The target is lysine N-acyltransferase MbtK from Actinomycetes.

Target sequence: MEAPLRLRLRRSHRSDAETIAAWLGREEVHRWWGGAPVPLEEVVEKYTGDRLPEVAVYVVETAGRPVGLIQAWQDDGCGLDMFIAADEQGAGVGPAAARALAEDLTARGWRDLTVDPAVDNVRAVRAWRRAGFAPTGERGVDEGHETRLMVFVPGSGGHPTARAGCPAD

Starting nanobody (both chains are numbered sequentially): QLQLVESGGGLVQPGGSLRLSCEASGFTFSRFILYWYRQAPGKQRELVAFITTSGSTYYADSVKGRFTISRDNAKNTVYLQMNSLRPEDTAIYYCAKPGVRKPSGGLYWGKGTPVTVSS

In silico complex, binder last:
């Protein structure tokens, strides 16, 4: 499988708000992202600009065209959340974006990055696996969906482990 | 530690008013959007209102014109003034703040304060 052409992660800006709201207005996207469209004012507050140090929000671009959103978060633990616009799914952009960000964070000293996709979101589970995340065996529930905890494995050999701390304490 | 403590709920006649309060601790209150949600018996929890860090507000259509959200960052408190209450406003009301993850999976909730509107 060839890598997507000209993948870029750029920080989100207020000028992205209507695009992000339109993406989240699609049922295929919001069914796994809160279950409903997100009001524009909430999009501005949460998904444009920074909520640093806790969340860094990126727009995913291919060949200069916005196609999705990925964020790095830090709270009790750390990890990623991502969606790709409904009409852009299935082209390998998700795994490429997730790997790029996970590797960058690992190079910056972040450890034990996690994601927790719904088990029935088969596309997301496959995308995270292709990005280098492995199941830990832990299950959870998020908004009525059973979830599977996965952790980024940047090198060979390790078993998935319980969450460890993040460097930005 | 992080806490969200709601108060001000109770029993009220239709047409009456209540003021809910939510006192927060354990995080930098002024840096977060604050939400009120409600859950009626047998229904899913639904968004009622939110207030951004800059003071902009949002209201669900069912409560526009009757409810007012406000915040006092000096007291780490968010309020919901509920006027012209109707039986369909009967629910447990929850204060929430976002976690750092996607909205539905990362919200931190208070324990709720019950509101009953009946004659």
């Amino acid at each position: 499988m060839e890598a997507p052409l000209r993948l870029r992660l750029r920080r989100s800006h207020r000028s992205d708000a209507e695009t992000i709201a339109a993406w989240l207005g699609r049922e295929e996207v919001h069914r796994w992202w809160g279950g409903a469209p997100v009001p524009l004012e909430e999009v501005v507050e949460k998904y444009t600009g920074d909520r640093l140090p806790e969340v860094a929000v990126y727009v995913v671009e291919t060949a200069g065209r916005p196609v999705g959103l990925i964020q790095a978060w830090q709270d009790d633990g750390c990890g990623l959340d991502m969606f790709i616009a409904a009409d852009e799914q299935g082209a390998g952009v998700g795994p490429a974006a997730a790997r790029a960000l996970a590797e960058d964070l690992t190079a910056r000293g972040w450890r034990d990055l996690t994601v927790d996709p719904a088990v029935d979101n088969v596309r997301a589970v496959r995308a995270w696996r292709r990005a280098g995340f492995a199941p830990t065996g832990e299950r959870g529930v998020d908004e009525g969906h059973e979830t599977r905890l996965m952790v980024f494995v940047p090198g060979s050999g390790g078993h998935p482990t319980a969450r460890a701390g993040c460097p930005a304490d | 530690q992080l806490q969200l403590v709601e108060s001000g709920g109770g029993l009220v006649q239709p047409g009456g008013s209540l003021r809910l309060s939510c006192e927060a601790s354990g995080f930098t209150f002024s840096r977060f959007i604050l939400y009120w949600y409600r859950q009626a018996p047998g229904k899913q929890r639904e968004l009622v209102a939110f207030i951004t860090t800059s003071g902009s507000t949002y209201y669900a259509d069912s409560v526009k014109g009757r409810f007012t959200i406000s915040r006092d960052n000096a007291k780490n408190t968010v309020y919901l003034q509920m006027n012209s209450l109707r039986p369909e406003d009967t629910a447990i009301y929850y204060c929430a703040k976002p976690g750092v993850r996607k909205p539905s999976g990362g919200l931190y909730w208070g324990k709720g304060t019950p509101v009953t509107v009946s004659s």

All structures and effects on binding described here are computed predictions, not measurements.

## Variant 1: Replacements in all three loops

F32K+Y35N+T53R+R101V removes two aromatic rings from the binder's CDR1, adds an arginine to CDR2 and takes one from CDR3. The starting nanobody, which is the first working design, cannot be placed reliably on the target, so its contacts are unknown. Predicted binding is reduced. The variant's placement is also uncertain, and no single replacement can be blamed.

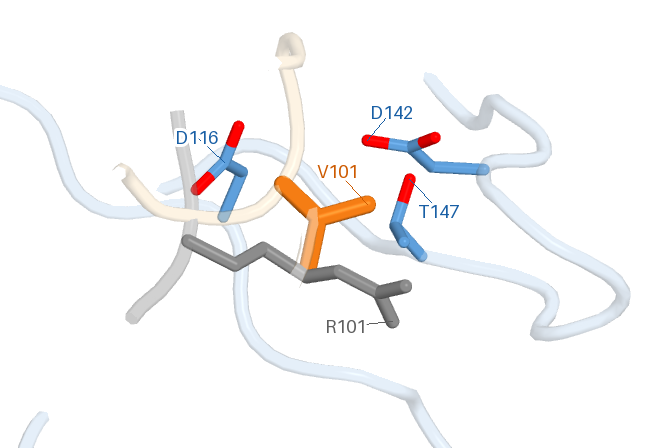
R101V, with the old binder laid onto the new pose, showing the old side chain in gray, the new one in orange and target D116, D142 and T147 in blue. Dashes in these pictures mark polar contacts in a single prediction; the text counts only contacts that most of the models share.

## Variant 2: Methionine at 31

R31M exchanges a charged CDR1 residue, whose partners are unknown, for a flexible hydrophobic one. The variant scores below the working design and offers no dependable contacts to explain why.

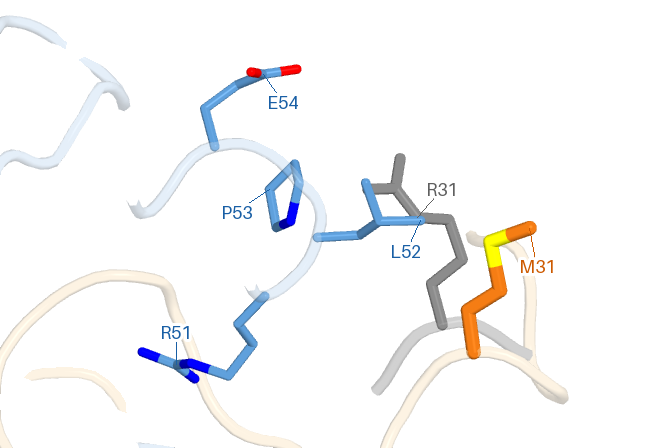
R31M with target R51, L52, P53 and E54.

## Variant 3: Asparagine at 58

Y58N puts a small amide in place of a CDR2 ring with no established contacts. The nanobody is predicted to bind worse. Its position on the target remains unresolved, as does the cause.

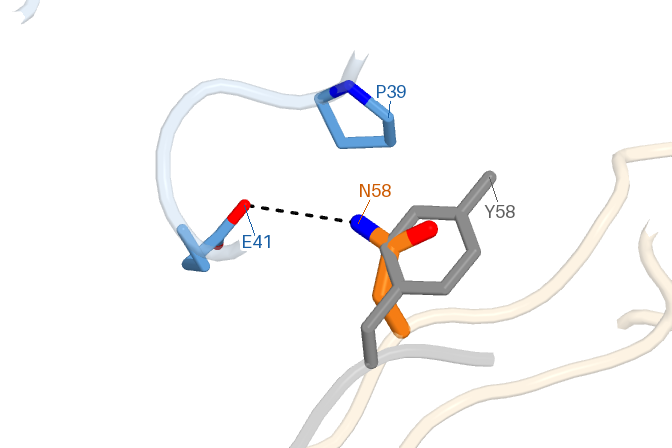
Y58N with target P39 and E41.

## Variant 4: Alanine at 58

Y58A cuts the same tyrosine back to a methyl group. This too gives a poorer predicted binder. Both replacements remove the ring, which may be useful in this background, though neither yields a trustworthy complex.

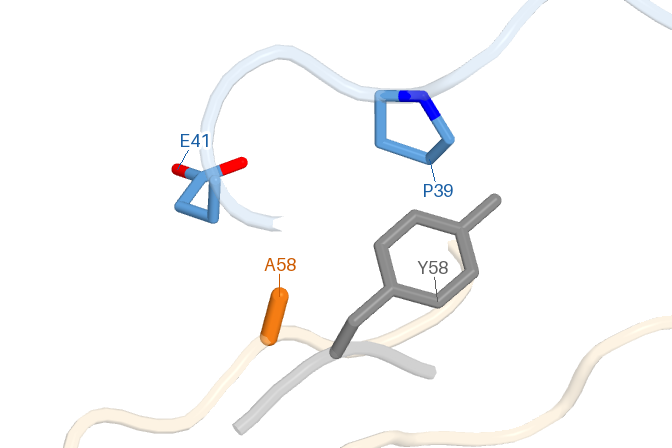
Y58A with target P39 and E41.

## Variant 5: Isoleucine at 50

F50I trades a flat CDR2 ring, its contacts undetermined, for a branched aliphatic side chain. Predicted binding is reduced. Placement stays uncertain, but hydrophobicity alone seems insufficient here.

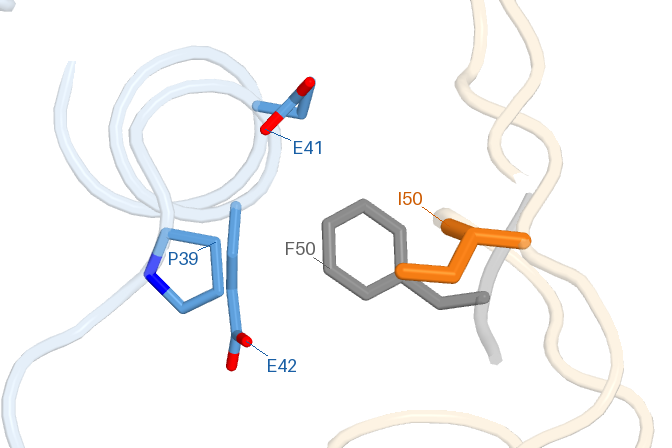
F50I with target P39, E41 and E42.

## Variant 6: Asparagine at 33

I33N makes a hydrophobic CDR1 position, also without known partners, polar. The result scores below the working design, with no reliable structure to account for the loss.

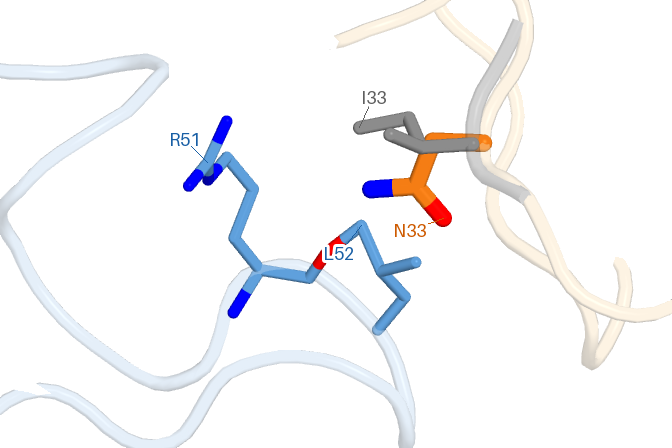
I33N with target R51 and L52, the old binder laid onto the new pose.

## Variant 7: Four uncharged replacements

I33A+L34M+S56T+V100P alters two neighbours in CDR1 and one residue each in CDR2 and CDR3, none with defined contacts. The combination is predicted to bind worse. No clear binding mode emerges, and the four effects cannot be separated.

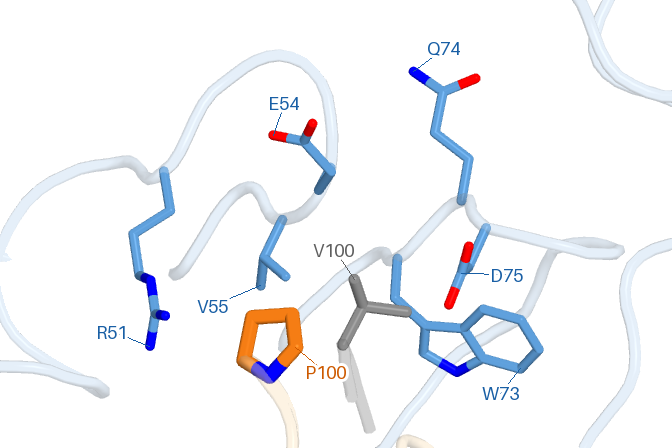
V100P with target R51, E54, V55, W73, Q74 and D75.

## Variant 8: Aspartate at 101

R101D shortens a CDR3 side chain of unknown partners and reverses its charge. Predicted binding is reduced. A preference for positive charge would fit, although the complex is too uncertain to show one.

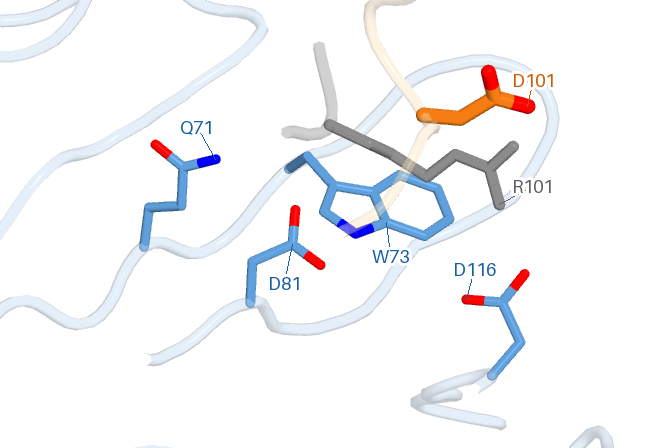
R101D with target Q71, W73, D81 and D116.

## Variant 9: Proline at 100

V100P now appears alone, replacing a CDR3 valine whose contacts are undefined. It makes a poorer predicted binder, again without a settled placement. Proline restricts the backbone and removes its amide hydrogen, either of which might matter.

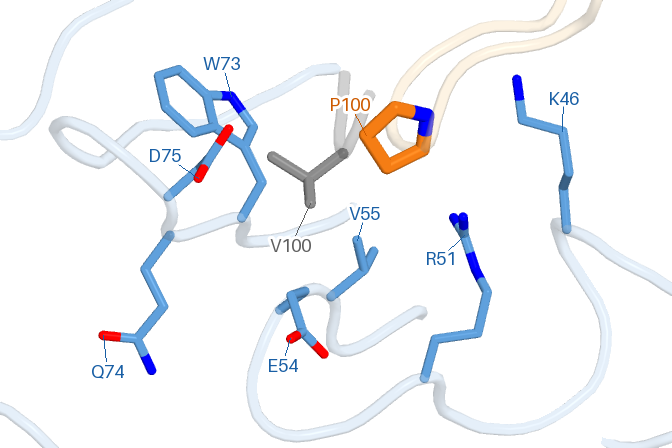
V100P with nearby target residues, including E54, V55, W73 and D75.

## Variant 10: Glycine at 103

P103G replaces a rigid CDR3 proline, with no assignable contacts, by the most flexible residue. Predicted binding is greatly improved, and the variant becomes the working design.

The nanobody now takes a well-defined position, with G103 only grazing target W33, G34, K46, Y47 and E143. Such light contact hardly explains so large a gain. More likely, removing the proline ring lets CDR3 adopt a shape that fits the target.

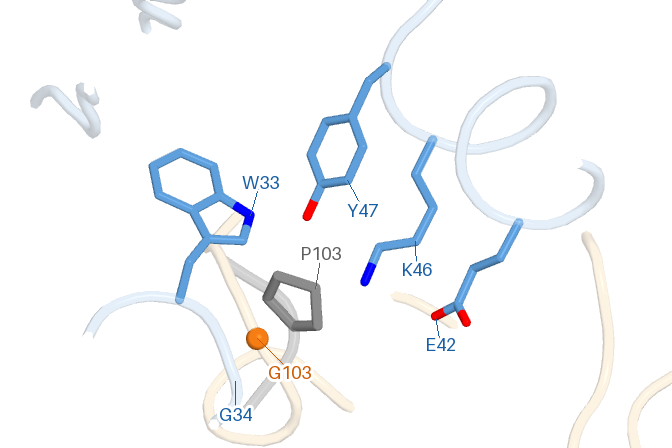
P103G with target W33, G34, E42, K46 and Y47.

## Variant 11: Asparagine at 52

T52N changes a CDR2 threonine that rests against target E45. The modelled interface deteriorates sharply, and the nanobody can no longer be placed with confidence. The longer, more polar amide may fit poorly where the compact threonine sits.

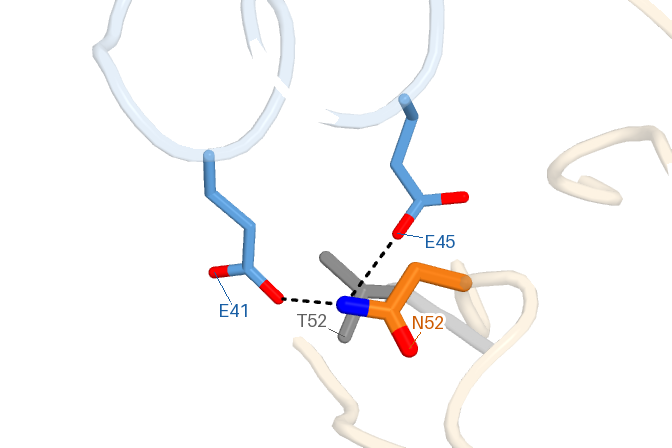
T52N with target E41 and E45.

## Variant 12: Replacements at 35, 52, 100 and 104

Y35H+T52N+V100W+S104E affects all three loops. Binder Y35 packs against and hydrogen-bonds to target E42, T52 meets target E45, and S104 hydrogen-bonds to target E143. Binder V100 nestles among target E54, V55, W73 and D75, its backbone bonding to target Q71.

The variant scores far below the working design and loses its defined placement. T52N is damaging alone and could suffice, but the others may contribute.

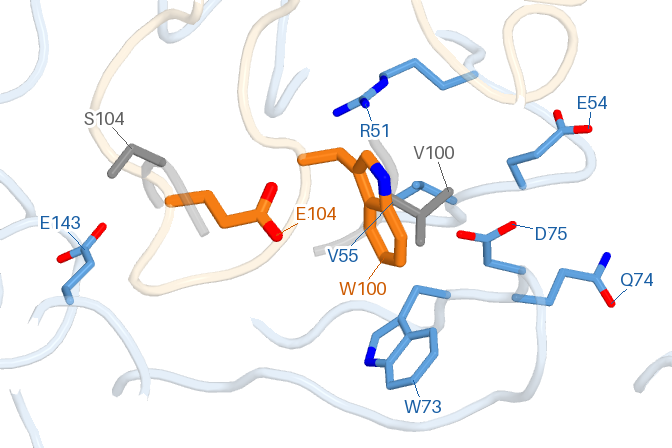
V100W+S104E with target residues including E54, V55, W73, D75 and E143.

## Variant 13: Replacements at 33, 100, 104 and 108

I33H+V100N+S104R+Y108N revisits V100 and S104. It also changes I33, which lies against target E42 and E45, and CDR3 residue Y108, which hydrogen-bonds to target D75. Predicted binding is greatly reduced, and no new contacts can be trusted. Lost hydrophobic packing at 33 and 100 is one possible cause, though no replacement is isolated.

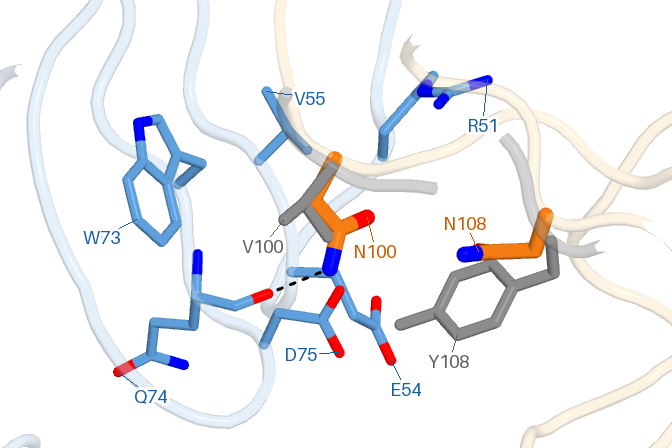
V100N+Y108N with target R51, E54, V55, W73, Q74 and D75.

## Variant 14: Histidine at 100

V100H introduces a polar ring where valine sits among target E54, V55, W73 and D75. The nanobody is predicted to bind much worse, and its orientation becomes uncertain. The site probably suits a small hydrophobic residue with an ordinary backbone, a reading consistent with the proline, tryptophan and asparagine variants.

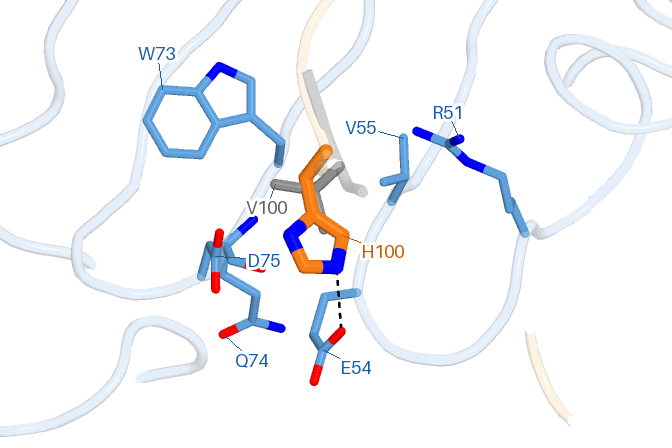
V100H with target R51, E54, V55, W73, Q74 and D75.

## Variant 15: Isoleucine at 35

Y35I removes the CDR1 ring and hydroxyl that engage target E42. The result is a far poorer predicted binder with no dependable placement. Isoleucine is shorter and has no side-chain donor for the carboxylate, which plausibly explains the loss.

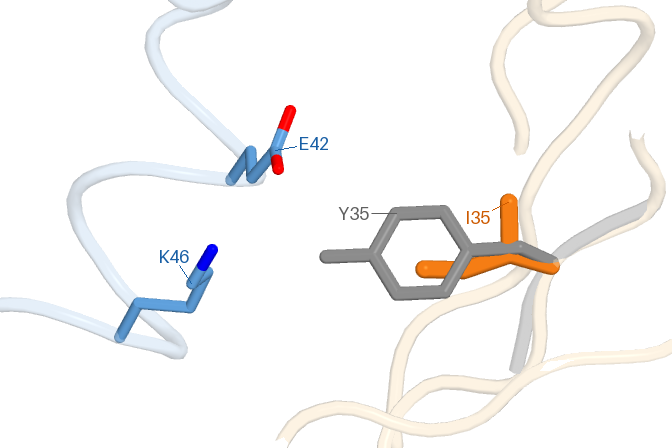
Y35I with target E42 and K46, the variant laid onto the earlier design's pose.

## Variant 16: Glycine at 104

S104G strips the side chain from a CDR3 serine that hydrogen-bonds to target E143 through both hydroxyl and backbone. The modelled interface deteriorates markedly. Only the backbone bond survives at this position. The missing hydroxyl may be responsible, or a second consecutive glycine may leave the loop too mobile.

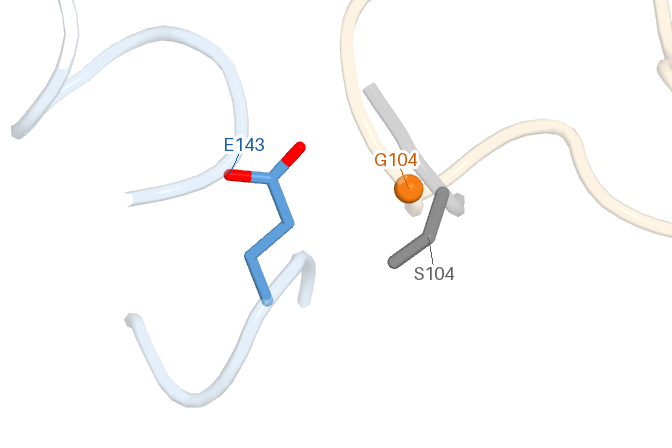
S104G with target E143.

## Variant 17: Methionine at 34

L34M changes a CDR1 leucine that makes no persistent contact with the target. Predicted binding is improved, and L34M joins P103G in the working design.

The methionine has no lasting target contact either, but binder R31 gains a hydrogen bond to the backbone of target L52. Position 34 usually faces the nanobody core, so altered internal packing may adjust CDR1. In variant 7, any such benefit was presumably masked by the other replacements or by the proline still at 103.

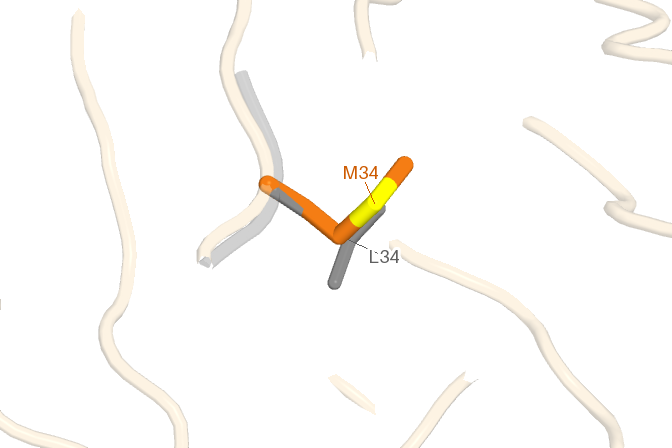
L34M, with no target residue near enough to be drawn.

## Variant 18: Replacements in CDR2 and CDR3

T53S+Y58N+K102G+L107D changes two residues in each loop. In CDR2, T53 packs against target E45 and hydrogen-bonds to it through side chain and backbone, while Y58 rests on target P39. In CDR3, K102 lies against target W33 and D81, bonds to D81 through its backbone and forms a salt bridge with target D142. Binder L107 has no consistent partner. The variant scores above the working design, and all four replacements are kept.

Binder S53 retains both hydrogen bonds without the packing, N58 still meets target P39, G102 keeps only the backbone bond, and D107 remains without a partner. Elsewhere, binder T52 gains packing against target E41, and the backbones of I33 and G105 gain bonds to target E45 and E42, respectively. Binder S104 and G105 lose their backbone bonds to target E143.

Smaller side chains may let the loops settle against the target helix carrying E41, E42 and E45, but no one replacement can be credited. Y58N reduced predicted binding in the starting design, so its effect either depends on context or is outweighed here.

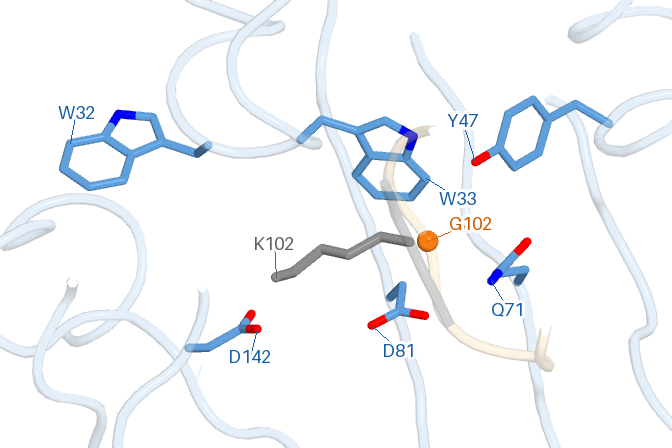
K102G with target W32, W33, Y47, Q71, D81 and D142.

## What the predictions favor

The best design carries L34M+T53S+Y58N+K102G+P103G+D107 in place of L107. It has a confidently modelled interface and is predicted to bind far better than the starting nanobody.

Final sequence: QLQLVESGGGLVQPGGSLRLSCEASGFTFSRFIMYWYRQAPGKQRELVAFITSSGSTNYADSVKGRFTISRDNAKNTVYLQMNSLRPEDTAIYYCAKPGVRGGSGGDYWGKGTPVTVSS

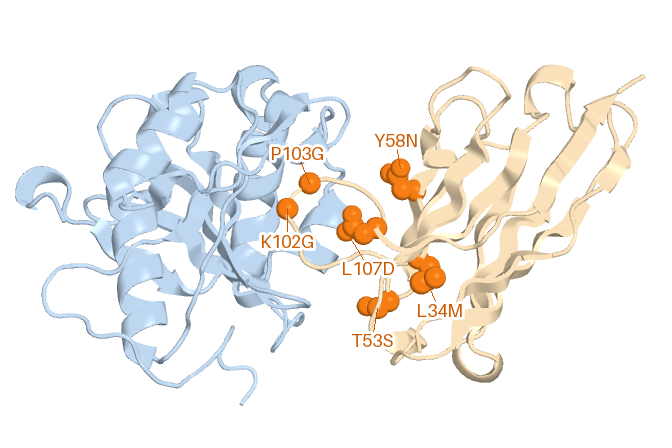
The final complex, with the target pale blue, the binder pale orange and side chains that differ from the start as orange spheres.

The predictions favor a binder that meets this largely acidic site with hydrogen-bond donors and close packing. Along the target helix and neighbouring P39, binder I33, F50, T52, S56 and N58 supply the packing. A tyrosine at 35 bonds to target E42 and a small hydroxyl residue at 53 to target E45, while binder R31 reaches the backbone of target L52. Methionine at 34 appears to help indirectly.

In CDR3, the models favor a compact valine at 100 beside target V55 and W73, and an arginine at 101 that lies on W73 and forms salt bridges with target D81 and D116. Binder Y108 hydrogen-bonds to target D75. Much of the remaining contact comes from glycine backbones: G99 bonds to target R51, G102 to target D81, G103 to target K46 and Y47, and G105 to target E42 and K46.

The predictions most strongly disfavor proline at 103, histidine at 100, asparagine at 52 and isoleucine at 35, and they also argue against an acid at 101. Glycine is not a general remedy: it greatly improves predicted binding at 103, yet greatly reduces it at 104 in the background tested.